# Substitutions in an antibody Fv directed at HypA

Target, hydrogenase maturation factor HypA from Fibrobacter sp.: MHEHHAVQNLVNQAVEKAESKKVVKVCFGLGELVGFDDESIGLYFDQMKSGTLLEGATLEIKHYLPKLQCKDCSLIFEDPDRKFICPSCSSTSLSLKSGKEFFLESIETE

Starting Fv: VH: EVQLQESGPSLVKPSQTLSLTCSVTGDSDFSDDLSWIRKFPGNKLEYMGYIFLGDEPYYHPSLKSRISITRDTSKNQHYLQLSSVTTEDTATYYCANGSEEYWGEGTLVTVSA VL: DIVLTQSPATLSVTPGDSVSLSCRASQSISNLLHWYQQKSHESPRLLIKYAKRLVSGIPSRFSGSGSGTDFTLSINSVETEDFGMYFCQQSATLPETFGGGTKLEIK

This is the structural model for those sequences.
């Protein structure tokens, strides 16, 4: 489980993006296939924001559904139920278009 | 179902570079992520490093000066290089997927003159 | 580095017994503690993540509890396939570290 390293990277990006301004809100984007625990992300964020421009900032985590492409019929589809089956041709031969990423969505500064 | 298999030499001489390959096969978990872990004689486990979410590799601080973890996406292979090995690097080396639910069988590497 | 101390080092039981394995962290790691099983000549197998979450496909006789510094893996009615090594692992602080293990063996 690698939330520590991943959250540290995004905190560093948020501080850099702030350009010396105080940050009041941070939003992380989290693909549902990453499998990170929201509570654990929050604990790391609270730990790491201390003594930075993020001091006192709130965190929002925005979740993203998997988006897949069928290798057999080329259909691109969202998979909210994580069935991992093409809805058109029932193939299980799929590629991932999105849903396994963790990134800095936005910051809000004073 | 993901399957992982470590491969490489079982014997390496001191001061040489240990090089291992992890081959990933089976149904995808849609992950480029991989960890390297080793188990010393006496059952001590150590994370060596990992690649996660396309970020720069994380390396254990004690190994940082002599470790390299890389990937060839076209071959579904990951590589571990550990330079300047000593007998203290004798261990069973494992690769594991990003969730660490699936591990390779492990490969014993002995460092001996 | 965070030290994880597992006790006992060895636990000898008869199949059907219920057991508890202890893992103690040198500082608070919240719920960021995971449990692995390793049988002889096999790869480690993840049983429990985030102290209490049973991994899909792991028998319900396994459960985890604890938070902060004191954690427990419980096996209700040990089966013959459960004998082997059990390791705890923390992901709260880099470097991630493992405990020394508990050997579960037949009495």
């Amino acid at each position: 489980m690698h939330e520590h390293h991943a959250v540290q990277n995004l905190v560093n990006q948020a501080v850099e993006k702030a350009e010396s301004k105080k940050v009041v809100k941070v939003c992380f984007g989290l693909g549902e296939l990453v499998g990170f625990d929201d509570e654990s992300i929050g604990l790391y964020f609270d730990q790491m924001k201390s003594g930075t421009l993020l001091e006192g900032a709130t965190l929002e985590i925005k979740h993203y559904l998997p988006k897949l492409q069928c290798k057999d019929c080329s259909l691109i589809f969202e998979d909210p139920d994580r069935k991992f089956i093409c809805p058109s041709c029932s193939s299980t031969s799929l590629s991932l278009k999105s849903g396994k990423e963790f990134f800095l969505e936005s910051i809000e500064t004073e | 179902e993901v399957q992982l298999q470590e491969s490489g030499p079982s014997l390496v001489k001191p001061s040489q570079t240990l090089s291992l390959t992890c081959s990933v096969t089976g149904d995808s978990d849609f992950s480029d992520d991989l960890s390297w872990i080793r188990k010393f004689p006496g059952n001590k486990l150590e994370y060596m490093g990992y690649i996660f979410l396309g970020d720069e590799p994380y390396y254990h601080p004690s190994l940082k000066s002599r470790i390299s973890i890389t990937r060839d996406t076209s071959k579904n292979q990951h590589y571990l290089q550990l330079s300047s090995v000593t007998t203290e690097d004798t261990a069973t080396y494992y690769c594991a997927n990003g969730s660490e639910e699936y591990w390779g069988e492990g490969t014993l590497v002995t460092v001996s003159a | 580095d965070i030290v994880l101390t597992q006790s006992p080092a060895t636990l000898s039981v008869t199949p059907g017994d219920s057991v508890s394995l202890s893992c103690r962290a040198s500082q608070s790691i919240s719920n960021l503690l995971h449990w692995y099983q390793q049988k002889s000549h096999e790869s480690p197998r993840l049983l429990i993540k985030y102290a209490k979450r049973l991994v899909s496909g792991i028998p319900s006789r396994f459960s985890g509890s604890g938070s902060g510094t004191d954690f427990t893996l419980s096996i209700n009615s040990v089966e013959t396939e459960d004998f082997g090594m059990y390791f705890c692992q923390q992901s709260a602080t880099l470097p991630e570290t493992f405990g020394g293990g508990t050997k579960l063996e037949i009495k």

The site spans the N-terminus and first helix (M1 to N9), a loop and helix from L33 to Q47, and a surface formed by L68, F84, L94, L96, K100 and F102. All structures and outcomes here are predictions, with nothing measured.

Numbering is sequential along each chain. Binder residues are marked heavy or light, and unmarked residues are the target's. Each trial is compared with the working design, the best so far.

## 1. Heavy D29Y and D33R

In CDR-H1, heavy D29 has no steady contact and heavy D33 grazes K100. The pair is expected to reduce affinity sharply. No reliable pose emerges, so contacts cannot explain the loss.

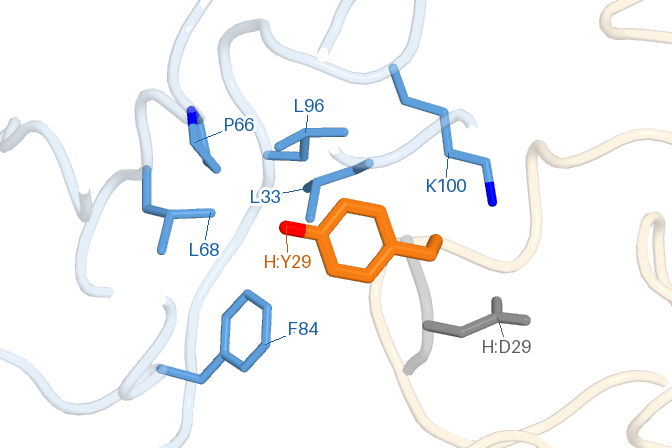
Heavy D29Y laid onto the earlier pose near L68, F84 and L96, with the old side chain gray, the new one orange and target residues blue. Throughout, dashed lines are the polar contacts of just the one model drawn; the text follows the consensus of the predictions, so the two can differ.

## 2. Heavy S31P and Y50D

Heavy S31 brushes K100, while heavy Y50 in CDR-H2 packs against H2 and H5. Predicted affinity falls. The proline's backbone hydrogen-bonds to K100 and the aspartate to H2, but these may not repay the lost ring contact with H5.

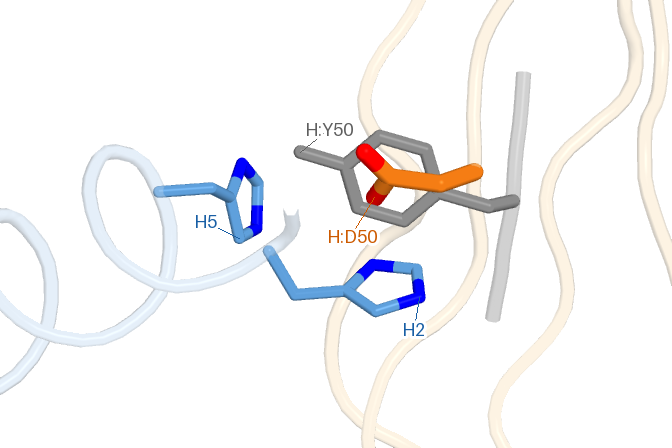
Heavy Y50D beside H2 and H5.

## 3. Light R53Y and T93I

Light R53 in CDR-L2 forms a salt bridge with D37, and light T93 grazes H4. These substitutions are expected to reduce affinity. The isoleucine adds no contact and the tyrosine finds no partner, suggesting that the lost charge pair matters.

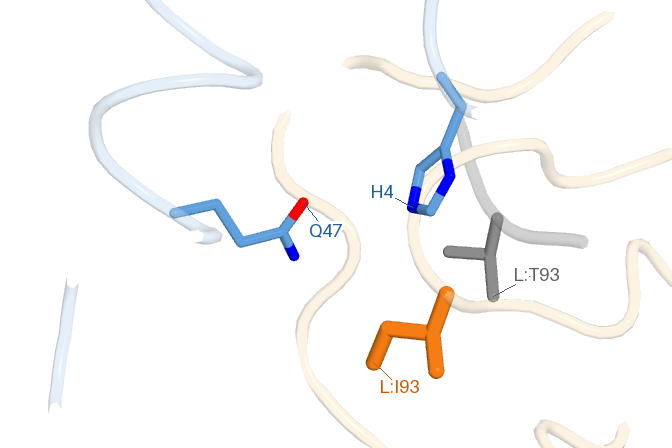
Light T93I near H4 and Q47.

## 4. Heavy D29F, light L32F and E96F

Heavy D29 lacks a steady contact, light L32 rests on Y44, and light E96 hydrogen-bonds to H2. The set is expected to enhance affinity and becomes the working design.

Heavy F29 covers L68, F84, L94 and L96, as heavy F30 shifts from that patch to L33. Light F32 spans L43, Y44 and Q47, and light F96 meets H4. Burying more nonpolar surface probably helps, though no single ring can be credited.

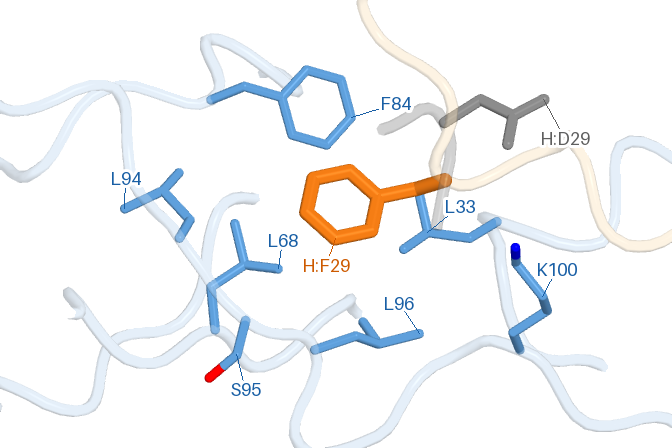
Heavy D29F with L68, F84, L94 and L96.

## 5. Heavy D33V and L34Q, light H34N

Heavy D33 and heavy L34 skim H2, the former also V34, and light H34 packs against M1. Computed affinity drops steeply. The complex has no dependable pose, leaving the cause open.

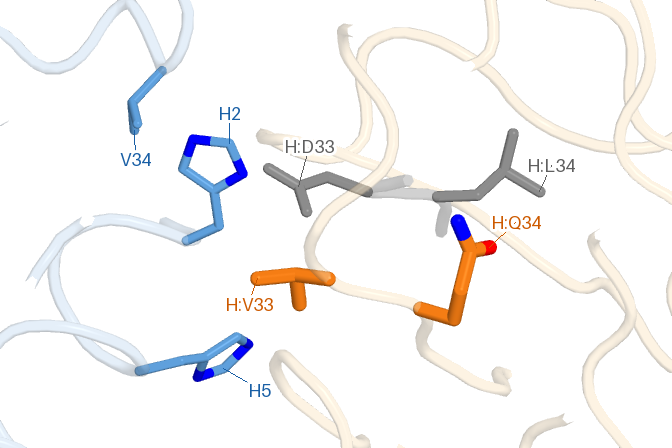
Heavy D33V and L34Q near H2, H5 and V34.

## 6. Heavy F30L, light F32S and L94S

Heavy F30 touches L33, light F32 covers L43, Y44 and Q47, and light L94 contacts H4. Weaker binding is predicted. Heavy L30 bonds to K100 through its backbone, light S32 hydrogen-bonds to Y44, and light S94 only grazes H5. The smaller side chains probably surrender too much packing.

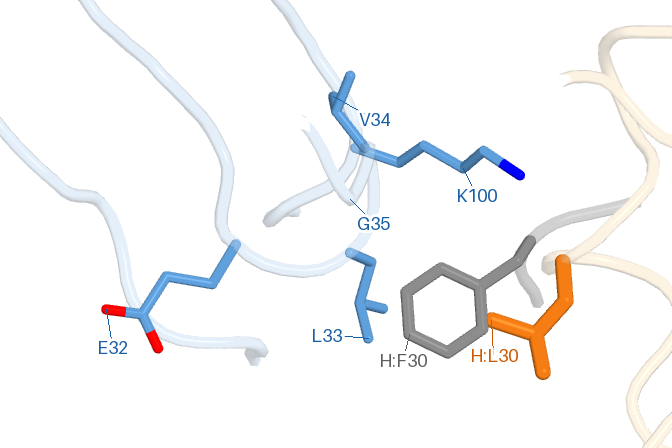
Heavy F30L near L33 and K100.

## 7. Heavy D27L, F30L and F52T, light F96G

Heavy D27 brushes F84, heavy F30 touches L33, heavy F52 packs against H2, A6, V34 and F36, and light F96 meets H4. The combination is expected to reduce affinity. Both leucines reach F84, but heavy T52 and light G96 hold no steady contact. Losing two rings along the first helix likely outweighs the gain.

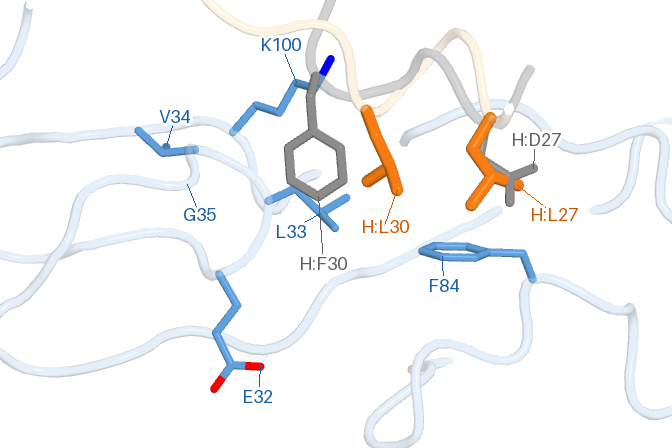
Heavy F30L and D27L with L33 and F84.

## 8. Heavy F29D, light S91G

Heavy F29 covers the patch around L68, while light S91 touches M1 and hydrogen-bonds to Y44 through side chain and backbone. Modelled affinity declines. The aspartate leaves the patch, consistent with a carboxylate suiting nonpolar surface poorly, and the glycine keeps only the backbone bond. Either loss could be responsible.

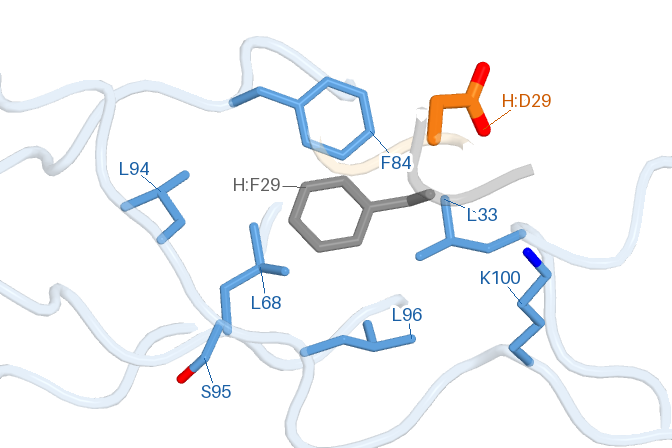
Heavy F29D near L68, F84, L94 and L96.

## 9. Heavy G98L and S99M, light F96R

In CDR-H3, heavy G98 shares a backbone hydrogen bond with H2 and heavy S99 grazes M1. Light F96 rests on H4. A large reduction in affinity is expected. The leucine packs against H2 and F36, the methionine meets E3, and the arginine bonds to M1 and H2 instead of covering H4. The contacts hardly explain so large a loss, though crowding at the N-terminus is possible.

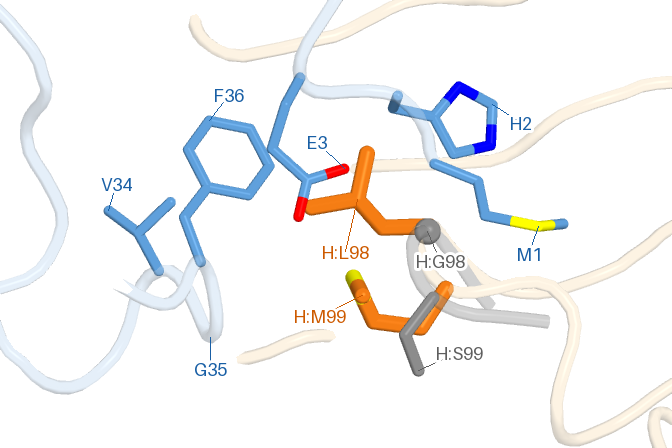
Heavy G98L and S99M around M1, H2, E3 and F36.

## 10. Heavy D27K, light Y50W and S91A

Heavy D27 skims F84, light Y50 lies against S40, L43 and Y44, and light S91 contacts M1 and Y44. Together the changes are expected to reduce affinity. The lysine still only skims F84, and the tryptophan keeps the packing and bonds to S40. The alanine loses M1 and the side-chain bond to Y44, as glycine did, so the serine hydroxyl may matter.

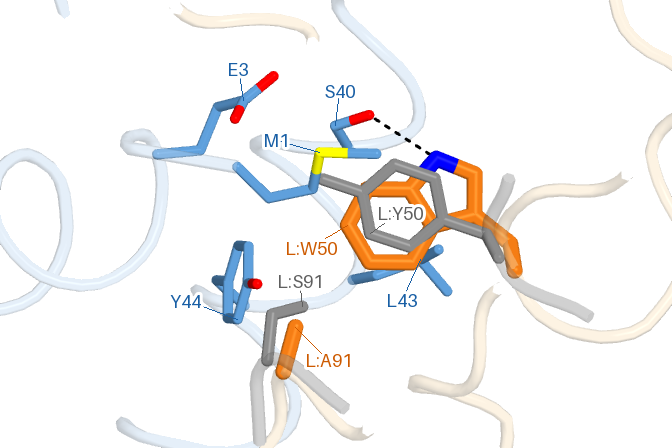
Light Y50W and S91A with M1, S40, L43 and Y44.

## 11. Heavy D32G, D55Y and G98L

Heavy D32 forms a salt bridge with K100, heavy D55 brushes H5 and N9, and heavy G98 bonds to the H2 backbone. The prediction is for lower affinity. The tyrosine packs against N9, and heavy D33 takes over the salt bridge. The leucine again meets H2 and F36 while heavy F52 loses H2, hinting at competition for space.

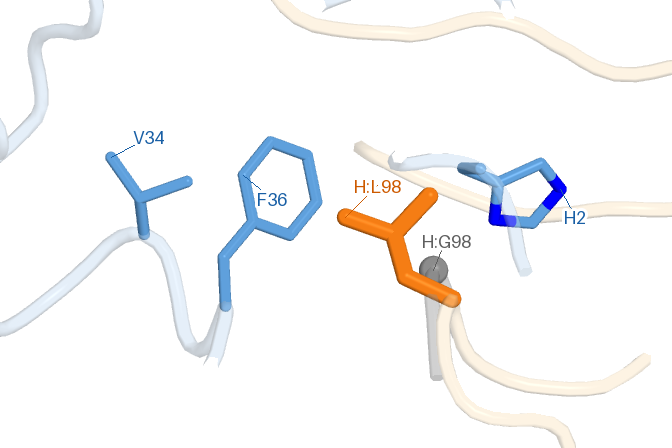
Heavy G98L with H2, V34 and F36.

## 12. Heavy D33N and L53Y, light R53G

Heavy D33 grazes H2 and V34, and heavy L53 packs against V34 and K100. Light R53 pairs with D37 and E39 and bonds to S40. Affinity is expected to fall sharply. The asparagine stays marginal, the tyrosine keeps K100 but loses V34, and the glycine loses all steady contact. As in trial 3, leaving the acidic patch unpaired is a plausible cost.

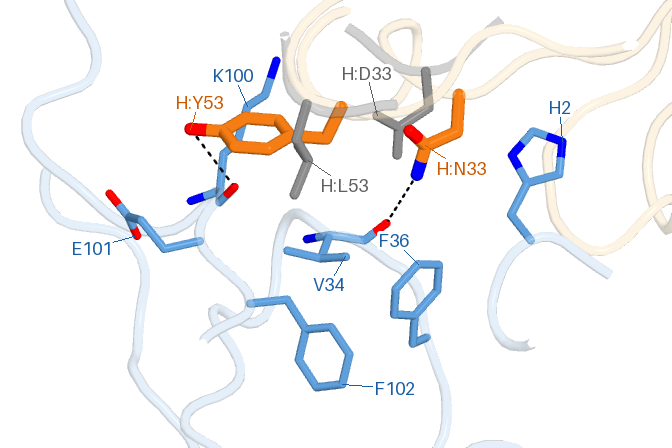
Heavy L53Y and D33N near H2, V34, F36 and K100.

## 13. Heavy F30T, S99N and E100D, light N31L

Heavy F30 touches L33, heavy S99 grazes M1, heavy E100 bonds to the M1 backbone, and light N31 brushes L43. This set is expected to enhance affinity, and all four substitutions are carried forward.

Heavy N99 packs against M1 and hydrogen-bonds to E3 and the H2 backbone. Heavy T30 makes a backbone bond to K100, while heavy D100 and light L31 make only glancing contact. The compact amide, able to donate and accept hydrogen bonds, is a likely contributor.

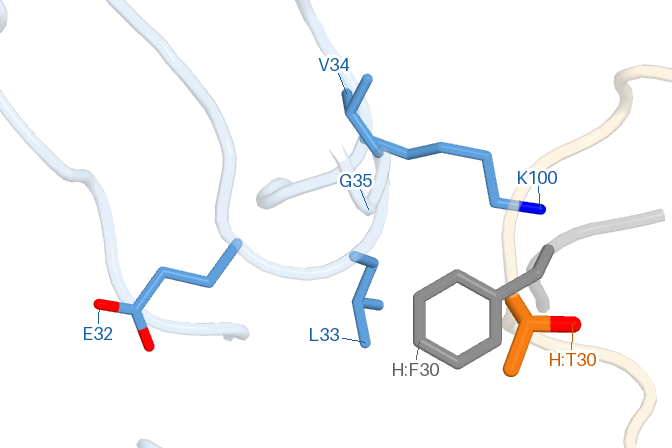
Heavy F30T near L33 and K100.

## 14. Heavy P57V, light L94E

Heavy P57 has no steady contact, and light L94 in CDR-L3 rests on H4. Predicted affinity rises, making this the working design. The valine stays off the target, while the glutamate packs against H5 and hydrogen-bonds to it. Heavy Y50 and heavy F52 also gain contacts with H5. Glutamate may reach this histidine better than the serine of trial 6, though removing proline could also reshape CDR-H2.

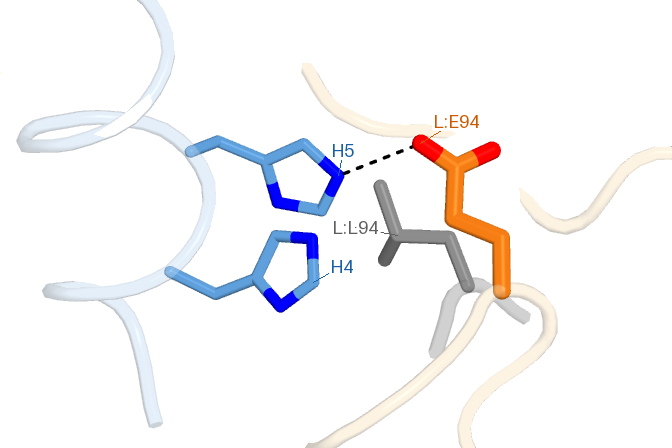
Light L94E with H4 and H5.

## 15. Heavy S31A, I51A and N99S

Heavy S31 contacts V34 and the L33 backbone, heavy I51 skims H2, and heavy N99 engages M1, H2 and E3. The three are expected to reduce affinity. Heavy A31 only brushes K100, heavy A51 still skims H2, and heavy S99 merely grazes M1. This supports a role for the asparagine without isolating it.

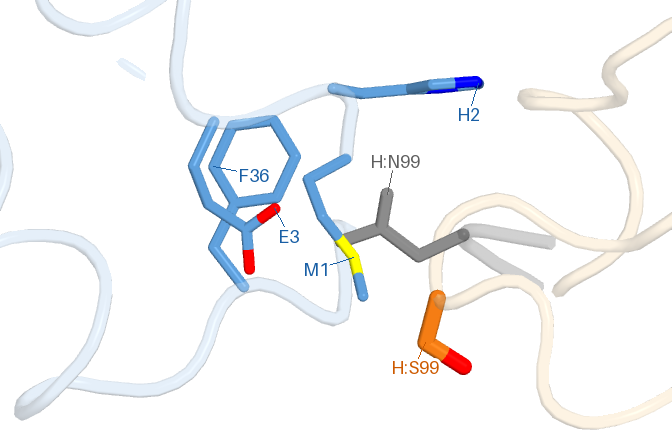
Heavy N99S near M1, H2 and E3.

## 16. Heavy S35G and L53F, light S30Y and Y50P

Heavy S35 hydrogen-bonds to H2, and heavy L53 packs against A6, V34 and F102. Light S30 has no steady contact, while light Y50 covers M1, S40, L43 and Y44 and bonds to E3. Much weaker binding is predicted. The phenylalanine trades A6 for F36 and the new tyrosine reaches Q47, but the glycine loses its bond and the proline only brushes L43. Removing the broad contact of light Y50 is probably costly.

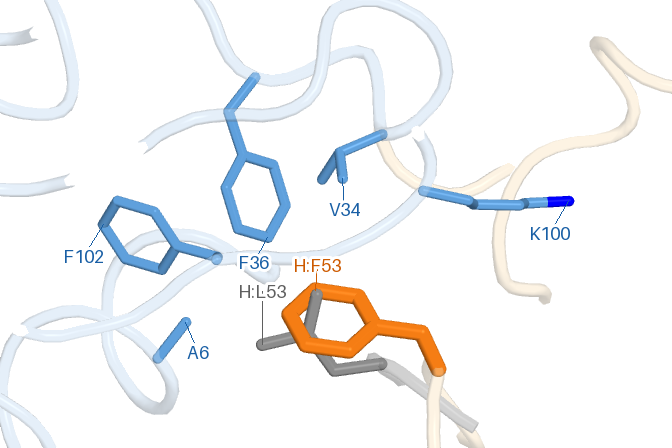
Heavy L53F with A6, V34, F36 and F102.

## The final design and what the target favors

The best design comes from trial 14 and is expected to have much higher affinity than the start. It carries heavy D29F, F30T, P57V, S99N and E100D, with light N31L, L32F, L94E and E96F.

Final Fv: VH: EVQLQESGPSLVKPSQTLSLTCSVTGDSFTSDDLSWIRKFPGNKLEYMGYIFLGDEVYYHPSLKSRISITRDTSKNQHYLQLSSVTTEDTATYYCANGNDEYWGEGTLVTVSA VL: DIVLTQSPATLSVTPGDSVSLSCRASQSISLFLHWYQQKSHESPRLLIKYAKRLVSGIPSRFSGSGSGTDFTLSINSVETEDFGMYFCQQSATEPFTFGGGTKLEIK

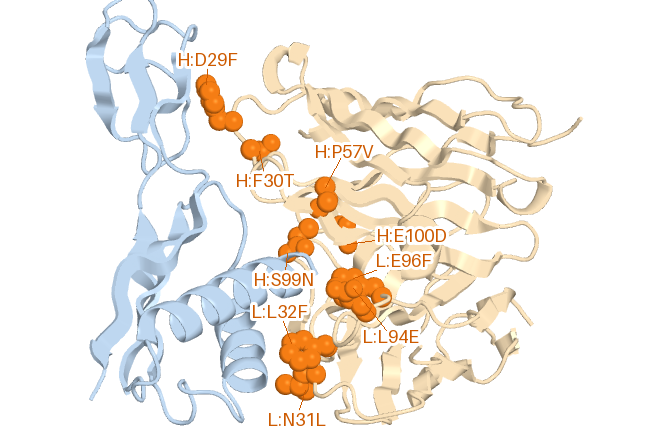
The final complex, with the target pale blue, the binder pale orange and substituted side chains as orange spheres.

The predictions favor aromatic cover at heavy F29 on the L68 patch, at light F32 and light Y50 around Y44, and at heavy Y50, heavy F52 and light F96 along the first helix. They also favor well-placed polar partners: heavy N99 for M1 to E3, heavy S35 for H2, light E94 for H5 and light S91 for Y44. The positive charge of light R53 suits D37 and E39, and the negative charge of heavy D32 suits K100.

Predicted affinity falls in variants that replace these contacts with small side chains, enlarge heavy G98, or alter heavy D33 or heavy L53. Such changes are best avoided, bearing in mind that none was tested alone.